Side-chain swaps in a nanobody against a TetR family regulator

The target was a TetR family transcriptional regulator from Dehalococcoides mccartyi, or possibly one domain of it. The site was a mostly helical surface that mixed hydrophobic side chains with several glutamates. All structures and outcomes here were computed, and none came from an assay.

Target sequence: MLDSYRKIIEAKMPFEEKLETLFFSQEALTQQYQGELMETSAKHYPVIQEYIDNYWGERRDNLIGKLLAEGKAGGYIRPDLSLEGFFFYYQIVRRGVYAIPNIAERMLSKPQLMPEVISVAIHGLRG

Starting nanobody (VHH, 113 residues): QVQLQESGGGLVQAGGSLRLSCAASGNTESLGSMGWYRQAPGKEREFVAAIFRVGPTNYADSVKGRFTISRDNAKNTVYLQMNSLKPEDTAVYYCASLRSGYWGQGTQVTVSS

The two are predicted to dock like this:
Amino acid sequence: MLDSYRKIIEAKMPFEEKLETLFFSQEALTQQYQGELMETSAKHYPVIQEYIDNYWGERRDNLIGKLLAEGKAGGYIRPDLSLEGFFFYYQIVRRGVYAIPNIAERMLSKPQLMPEVISVAIHGLRG
Amino acid sequence: QVQLQESGGGLVQAGGSLRLSCAASGNTESLGSMGWYRQAPGKEREFVAAIFRVGPTNYADSVKGRFTISRDNAKNTVYLQMNSLKPEDTAVYYCASLRSGYWGQGTQVTVSS
């Protein structure tokens, strides 16, 4: 899970392409599903939840923090967005894409749709 | 501007294989995620496969396990390996850049029963 995200976040490529890959690749969707299974298990087994909080939380926050810092430095993300706000927004998008059947294939039904959705994420709906 | 040129199409028997190529030229620095699409007669163009700059791939359910997309960034070329071909795969196959919306002219794939 973390190795897939690390490869994308640390890659030398445009920030928009990082968001496209993180939100819409089938590998990223598979990692989200596996993470939800772990989260469900943690609710029923408190020892698993404590492990997740102590180990994966810190590593996850470091990776998301790198993504946020790059976005701010590149002018893609407003300077005052907190790490917690960015994490929450990121998870809303990821869970939305995961929850809708075949959403990634439907987004790719026309090549320009994926960049269009990323443009909304960066610039908002106003334009 | 970017120009995309497909090649490798042809006539093949059901169960056979073909390998399509999509060569990009021009300002290829703007290329990111690339995709293959196909259009059968009388049908809308449909998604086949996509590949992101750093390697992750997406496939339509109808081709998963049979088709493999890959890329060689040094050659600015994207490939579609099509195995276990079916008559239903008969279509004109197009290469596209997902970010910029450039399209190739297409290459015909015909799968005979």
């Amino acid at each position: 899970m973390l190795d897939s995200y690390r490869k994308i976040i640390e890659a030398k490529m445009p920030f928009e392409e990082k968001l496209e890959t993180l939100f819409f690749s089938q590998e990223a969707l598979t990692q989200q599903y596996q993470g939800e299974l772990m989260e469900t298990s943690a609710k029923h087994y408190p020892v698993i939840q404590e492990y997740i909080d102590n180990y994966w939380g810190e590593r996850r926050d470091n990776l998301i923090g790198k993504l946020l810092a790059e976005g701010k430095a590149g002018g893609y993300i407003r300077p005052d967005l907190s790490l917690e706000g960015f994490f929450f927004y990121y998870q809303i998008v990821r869970r939305g894409v995961y929850a809708i059947p075949n959403i990634a294939e439907r987004m790719l039904s026309k090549p320009q749709l994926m960049p269009e959705v990323i443009s909304v994420a960066i610039h908002g709906l106003r334009g | 501007q970017v120009q995309l040129q497909e090649s490798g199409g042809g006539l093949v028997q059901a169960g056979g294989s073909l390998r399509l190529s999509c060569a990009a030229s021009g300002n290829t620095e703007s290329l990111g995620s690339m995709g293959w699409y196909r259009q059968a007669p009388g049908k809308e163009r449909e998604f086949v496969a996509a590949i992101f700059r750093v390697g992750p791939t997406n496939y339509a359910d109808s081709v998963k396990g049979r088709f493999t997309i890959s890329r060689d960034n040094a050659k600015n070329t994207v490939y579609l390996q099509m195995n276990s071909l079916k008559p239903e795969d008969t279509a004109v196959y197009y290469c596209a850049s997902l970010r910029s919306g450039y399209w190739g002219q297409g290459t015909q794939v015909t799968v005979s029963s």

Residues were numbered sequentially along each chain, without an antibody numbering scheme. In the starting model, binder CDR2 residues F52, R53, V54 and P56 lay across target I8, M13, E17, E20, T21, S25 and E27, while binder N58 hydrogen-bonded to the target backbone at F24 and Q26. The binder's framework residues Y37, F47 and W103, with L98 of CDR3, covered the target around L108 and P111. Binder R99 formed a salt bridge with target E20. Each design was made from the best so far, the incumbent, and compared with it.

The S30R design's affinity for the target was estimated to be close to that of the starting nanobody. Neither serine nor arginine made a lasting target contact from this CDR1 position, so the added charge apparently had no partner. The swap was not kept.

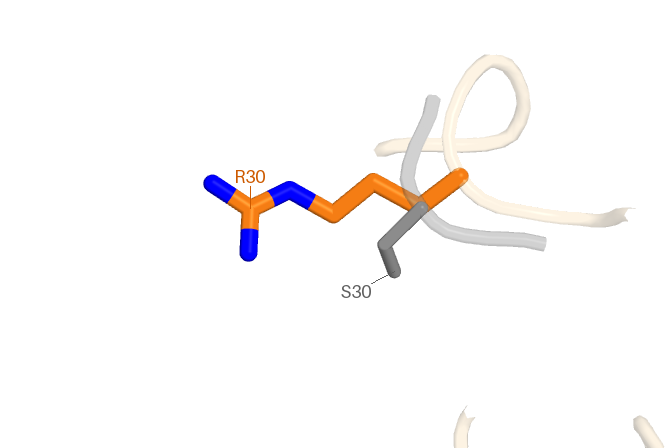
Close-up of S30R, with the old side chain gray and the new one orange; target residues, blue when present, were too distant to draw. Only one of the repeated predictions is pictured each time, with dashes for its possible hydrogen bonds; the description keeps to bonds found in a majority of the models.

For the T57H design, predicted binding deteriorated. The CDR2 threonine had only grazed target Q26, and the histidine design could not be placed reliably on the target. Contacts did not explain the loss, and T57 stayed.

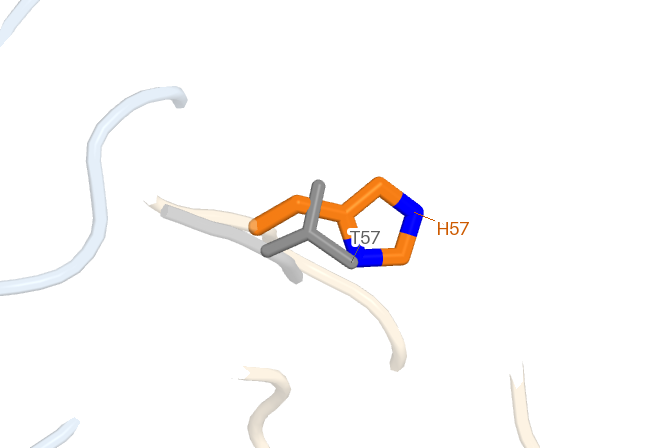
Close-up of T57H, with no target residue near enough to draw.

The paired swaps S33T/R53E roughly matched the incumbent in predicted binding and were not kept. Binder T33 in CDR1 rested against target M114, which serine had only brushed. At binder position 53, glutamate kept the packing on target M13 but replaced the salt bridge to target E17 with a close approach of like charges. Either that bridge was worth little or the two swaps offset each other.

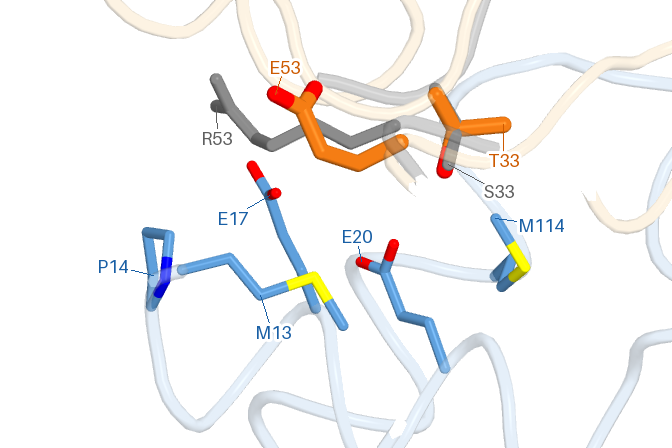
Close-up of S33T/R53E with target M13, P14, E17, E20 and M114.

Note on R53L/A96R: it weakened predicted affinity. Leucine removed the charge that had paired with target E17, and arginine added bulk at a CDR3 position that had made no stable target contact. The model gave no dependable binding geometry, so neither swap could be singled out. Both were dropped.

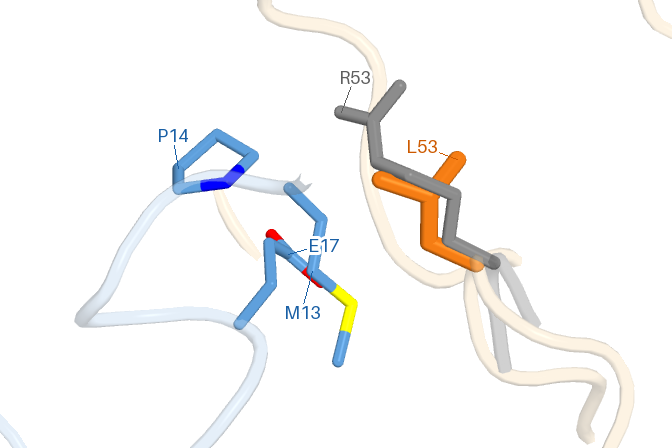
Close-up of R53L with target M13, P14 and E17.

The T57N design's affinity was estimated to be lower than the incumbent's. As with histidine, no reliable placement emerged. Two losses at a position that scarcely met the target suggested that the beta-branched threonine supported the local shape of CDR2, though the contacts could not confirm this.

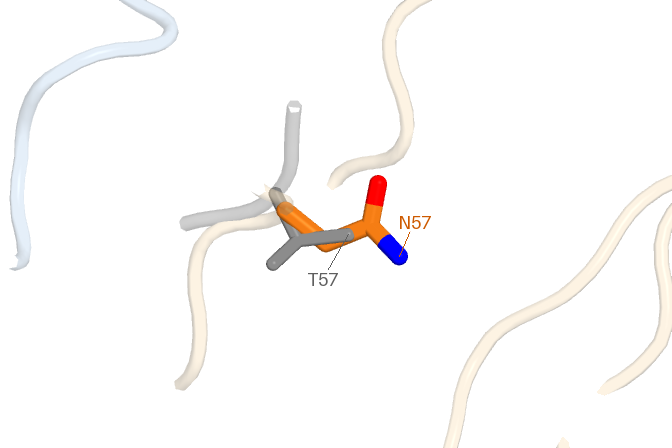
Close-up of T57N, with no target residue within drawing range.

For the S33A/P56Y design, predicted binding improved greatly. Proline at binder position 56 in CDR2 had touched target T21 and E27. Tyrosine spread across target S4, K7, I8, S25 and E27 and hydrogen-bonded to the S4 backbone. Binder A33 only skimmed target M114, and binder R99 gained contact with target E16. The ring's broader packing seemed the likelier cause, but the swaps were not separated. Both went into the new incumbent.

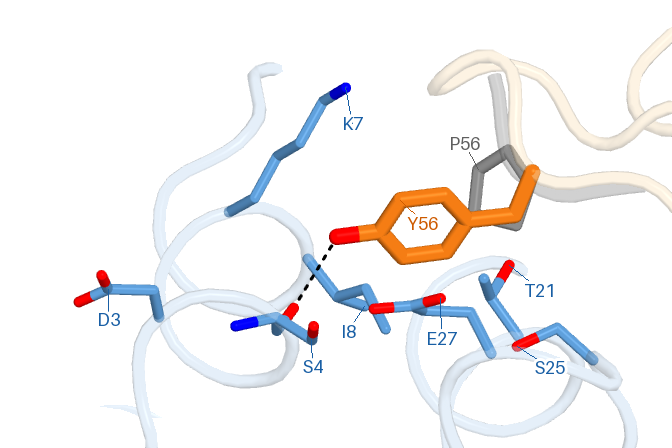
Close-up of P56Y with target D3, S4, K7, I8, T21, S25 and E27.

The V54I design's affinity was estimated to be higher than the incumbent's. This CDR2 valine had packed against target M13 and made a hydrogen bond from its backbone to target K7. Isoleucine lacked that bond but packed against target K7, I8, M13 and T21, and binder Y56 now reached T21 too. One extra carbon probably filled this largely nonpolar patch more completely. The incumbent became S33A/V54I/P56Y.

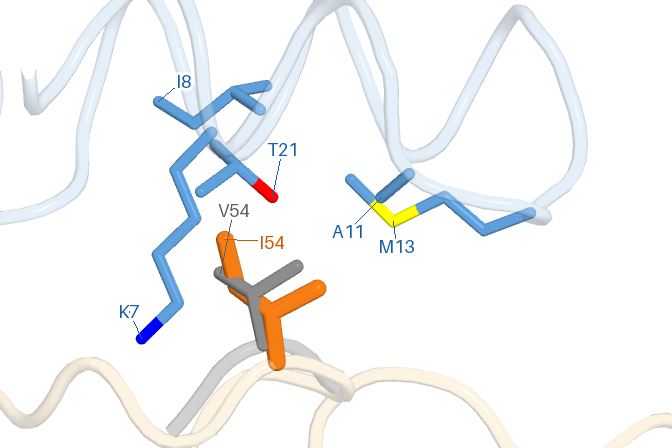
Close-up of V54I with target K7, I8, A11, M13 and T21.

The paired swaps Y56S/L98S fell far below the incumbent in predicted binding. Binder S56 hydrogen-bonded to the backbone of target E27 but gave up all the ring's packing. In CDR3, S98 traded leucine's contacts with target L108 and P111 for a hydrogen bond to E20 and packing on P115. New polar bonds apparently did not repay the lost nonpolar surface, although each swap's share was unknown.

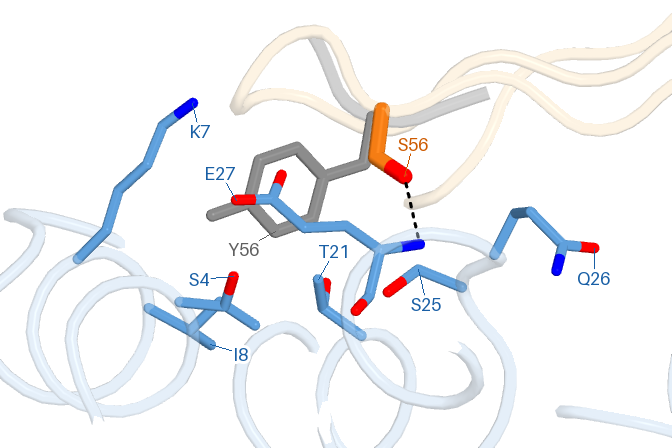
Close-up of Y56S with target S4, K7, I8, T21, S25, Q26 and E27.

Note on Y56W: it lowered computed affinity. Tryptophan still lay against target S4, I8, T21 and E27, but lost K7, S25 and the hydrogen bond to the S4 backbone. Nearby, binder I54 lost contact with target I8. The larger ring system seemed to fit the space less well, and tyrosine stayed.

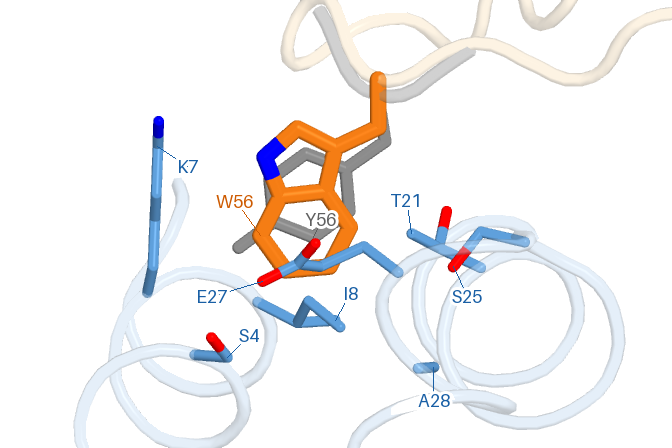
Close-up of Y56W with target S4, K7, I8, T21, S25, E27 and A28.

The L98I/R99F design's affinity was estimated to be below the incumbent's. Binder I98 kept target L108 but lost P111. Binder F99 packed against target E20, F24 and M114, where arginine had leaned on E16 and formed a salt bridge with E20. Leaving that acid without a positive partner was a plausible cost, but the altered branching at position 98 could also have contributed.

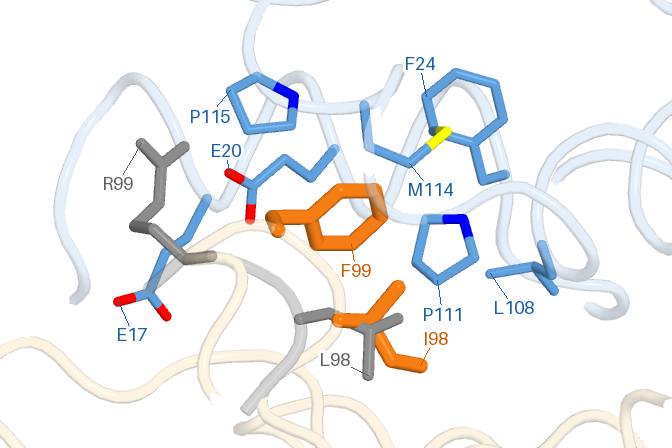
Close-up of L98I/R99F with target E17, E20, F24, L108, P111, M114 and P115.

For the L98R design, modelled binding deteriorated sharply. Arginine hydrogen-bonded to the backbone of target L108 and touched L108 and M114, but lost leucine's contact with P111. Binder N58 also lost its packing on target S25 and its hydrogen bond to the Q26 backbone. A long, charged side chain probably suited this hydrophobic patch poorly and disturbed how CDR2 sat.

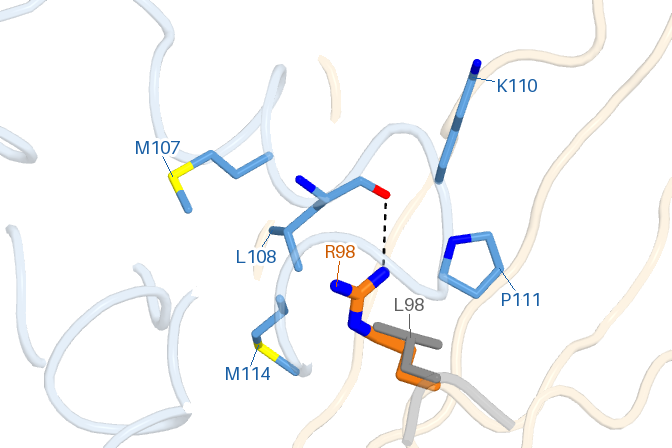
Close-up of L98R with target M107, L108, K110, P111 and M114.

The Y56F swap stood about level with the incumbent in predicted binding. Phenylalanine could not hydrogen-bond to the target S4 backbone, yet it kept the packing on target S4, K7, I8, T21, S25 and E27. This implied that the ring supplied most of tyrosine's value and the hydroxyl little. The incumbent kept Y56.

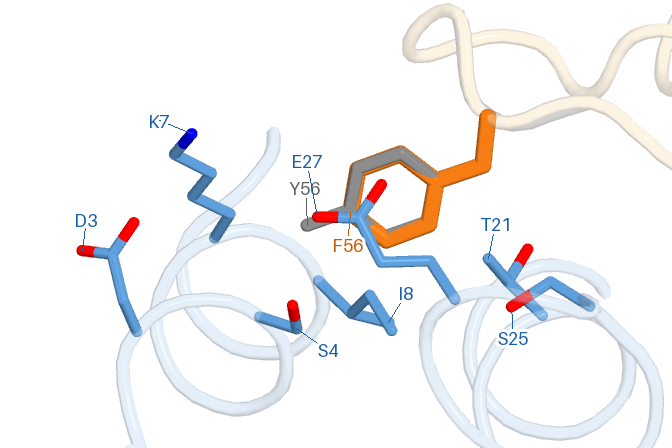
Close-up of Y56F with target D3, S4, K7, I8, T21, S25 and E27.

Note on R99Q: it weakened expected affinity. Glutamine still reached target E20, but through a neutral hydrogen bond in place of the salt bridge, and the packing on target E16 disappeared. Binder L98 also came away from target L108. Polarity alone seemed insufficient beside these glutamates.

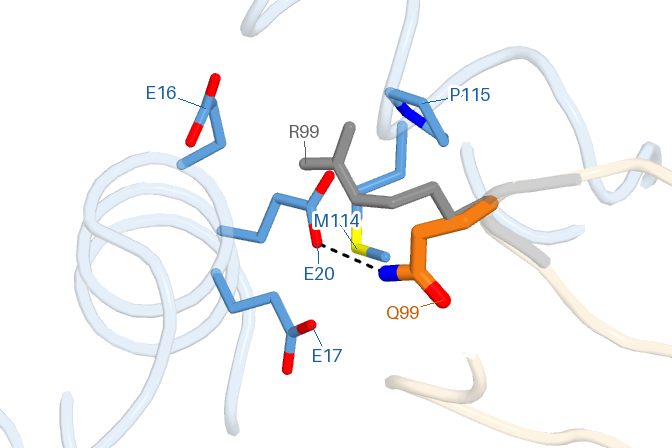
Close-up of R99Q with target E16, E17, E20, M114 and P115.

The Y59K design's affinity was estimated to be lower than the incumbent's. Both residues at this CDR2 position made only glancing contact with target E105, and lysine formed no salt bridge to it. Other contacts shifted, with binder N58 losing target S25, for example. The cost may have been indirect, since the local contacts did not account for it.

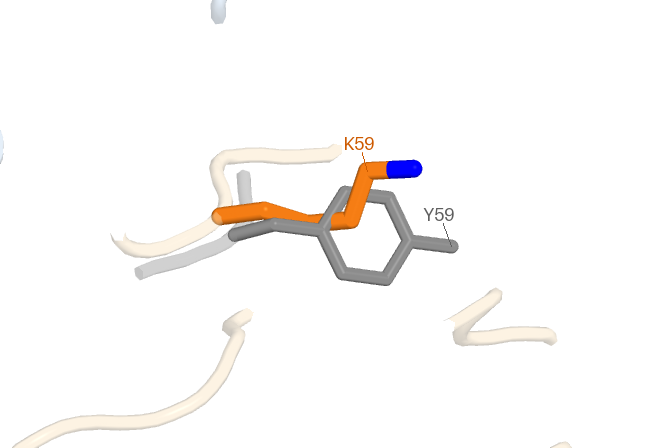
Close-up of Y59K, with no target residue close enough to appear.

For the S97W design, predicted binding worsened. The CDR3 serine had lightly touched target P111, whereas tryptophan found no consistent partner on the target. Binder F52 lost target M114 and binder I54 lost target T21, although other contacts formed. The bulk probably rearranged the interface without adding packing of its own.

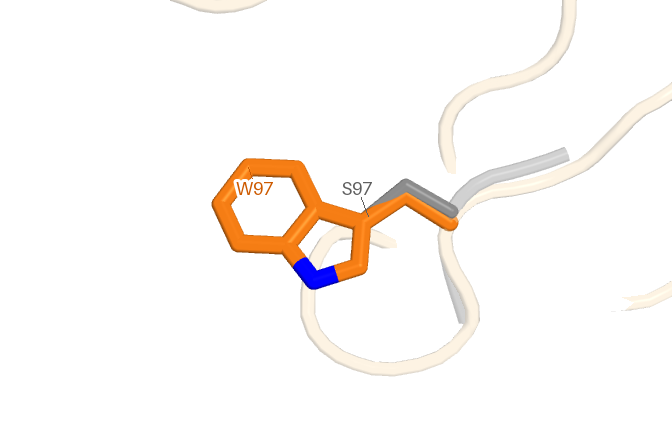
Close-up of S97W, with all target residues too distant to draw.

The Y56R swap underperformed the incumbent by a wide margin in predicted binding. Arginine made a hydrogen bond to target S4 and a salt bridge with target E27, but its packing shrank to target I8 and E27. Together with the phenylalanine result, this suggested that a well-fitted ring mattered more here than polar partners. The nearby positive charge of target K7 may have added to the penalty.

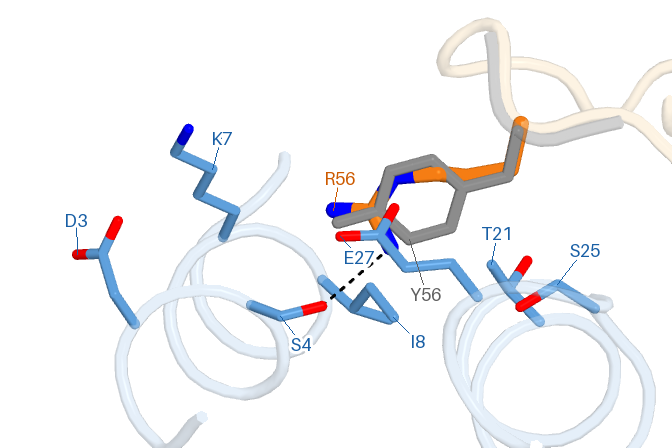
Close-up of Y56R with target D3, S4, K7, I8, T21, S25 and E27.

Note on R99K: it reduced predicted affinity. Lysine kept the positive charge but formed its salt bridge with target E16 instead of E20. Binder N58 lost a hydrogen bond to the target A104 backbone, and binder L98 lost target L108. Charge alone was apparently not enough, perhaps because arginine's longer reach and flat guanidinium group were better suited to E20.

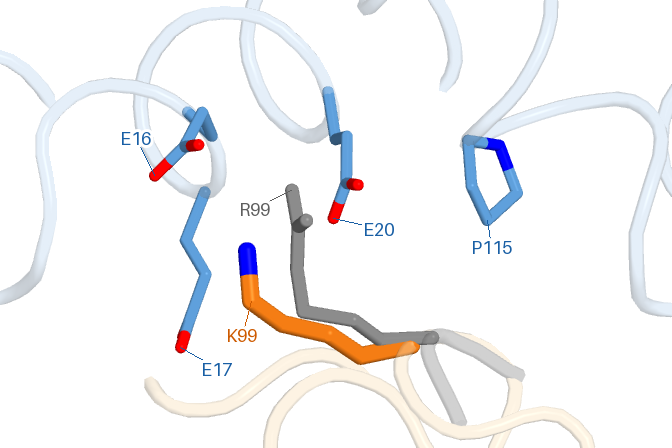
Close-up of R99K with target E16, E17, E20 and P115.

The R99Y design's affinity was estimated to be far below the incumbent's. Tyrosine lay against target E17 and E20 and hydrogen-bonded to E20, but the salt bridge was gone. Binder I54 also lost target T21. Covering acidic side chains with a neutral ring probably cost them hydration without balancing their charge.

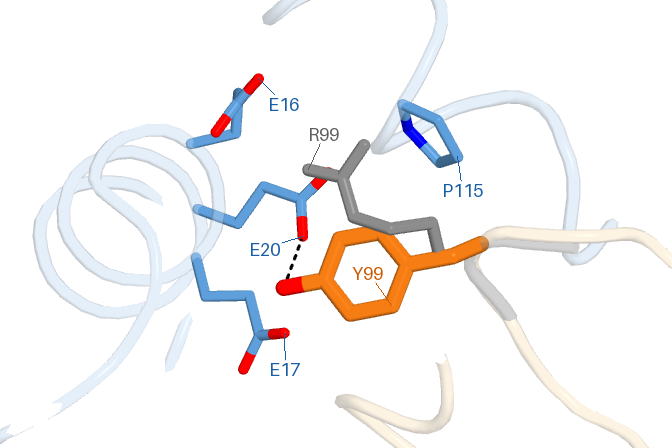
Close-up of R99Y with target E16, E17, E20 and P115.

The best design overall was S33A/V54I/P56Y. It was predicted to bind far better than the starting nanobody, with moderate confidence in its modelled interface.

Final sequence: QVQLQESGGGLVQAGGSLRLSCAASGNTESLGAMGWYRQAPGKEREFVAAIFRIGYTNYADSVKGRFTISRDNAKNTVYLQMNSLKPEDTAVYYCASLRSGYWGQGTQVTVSS

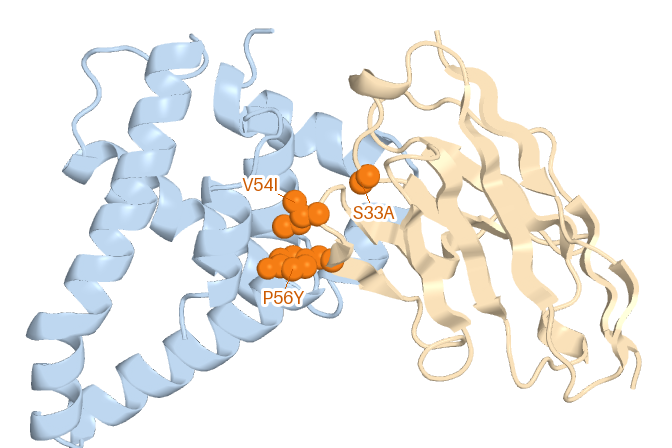
The whole final complex, with the target pale blue, the binder pale orange and the side chains changed by S33A/V54I/P56Y as orange spheres.

The predictions favored close nonpolar packing by CDR2 around target K7, I8, M13 and T21. Binder position 54 did better with isoleucine than valine. Position 56 did best with a single six-membered aromatic ring, either tyrosine or phenylalanine, while tryptophan was worse and arginine much worse. Alanine at binder position 33 was carried along but never tested alone. In CDR3, the predictions favored leucine at 98, against target L108 and P111, and arginine at 99, paired with target E20, where even lysine fell short.

Binder Y37, F47, F52, N58 and W103 supplied much of the remaining interface but were never varied, and the need for the charge of R53 stayed unsettled. The predictions argued against replacing binder T57 with histidine or asparagine, Y59 with lysine or S97 with tryptophan, even though these positions hardly touched the target. Above all, they disfavored trading packing at binder positions 56 and 98 for hydrogen bonds or charge, and giving up arginine at 99 beside the target's glutamates.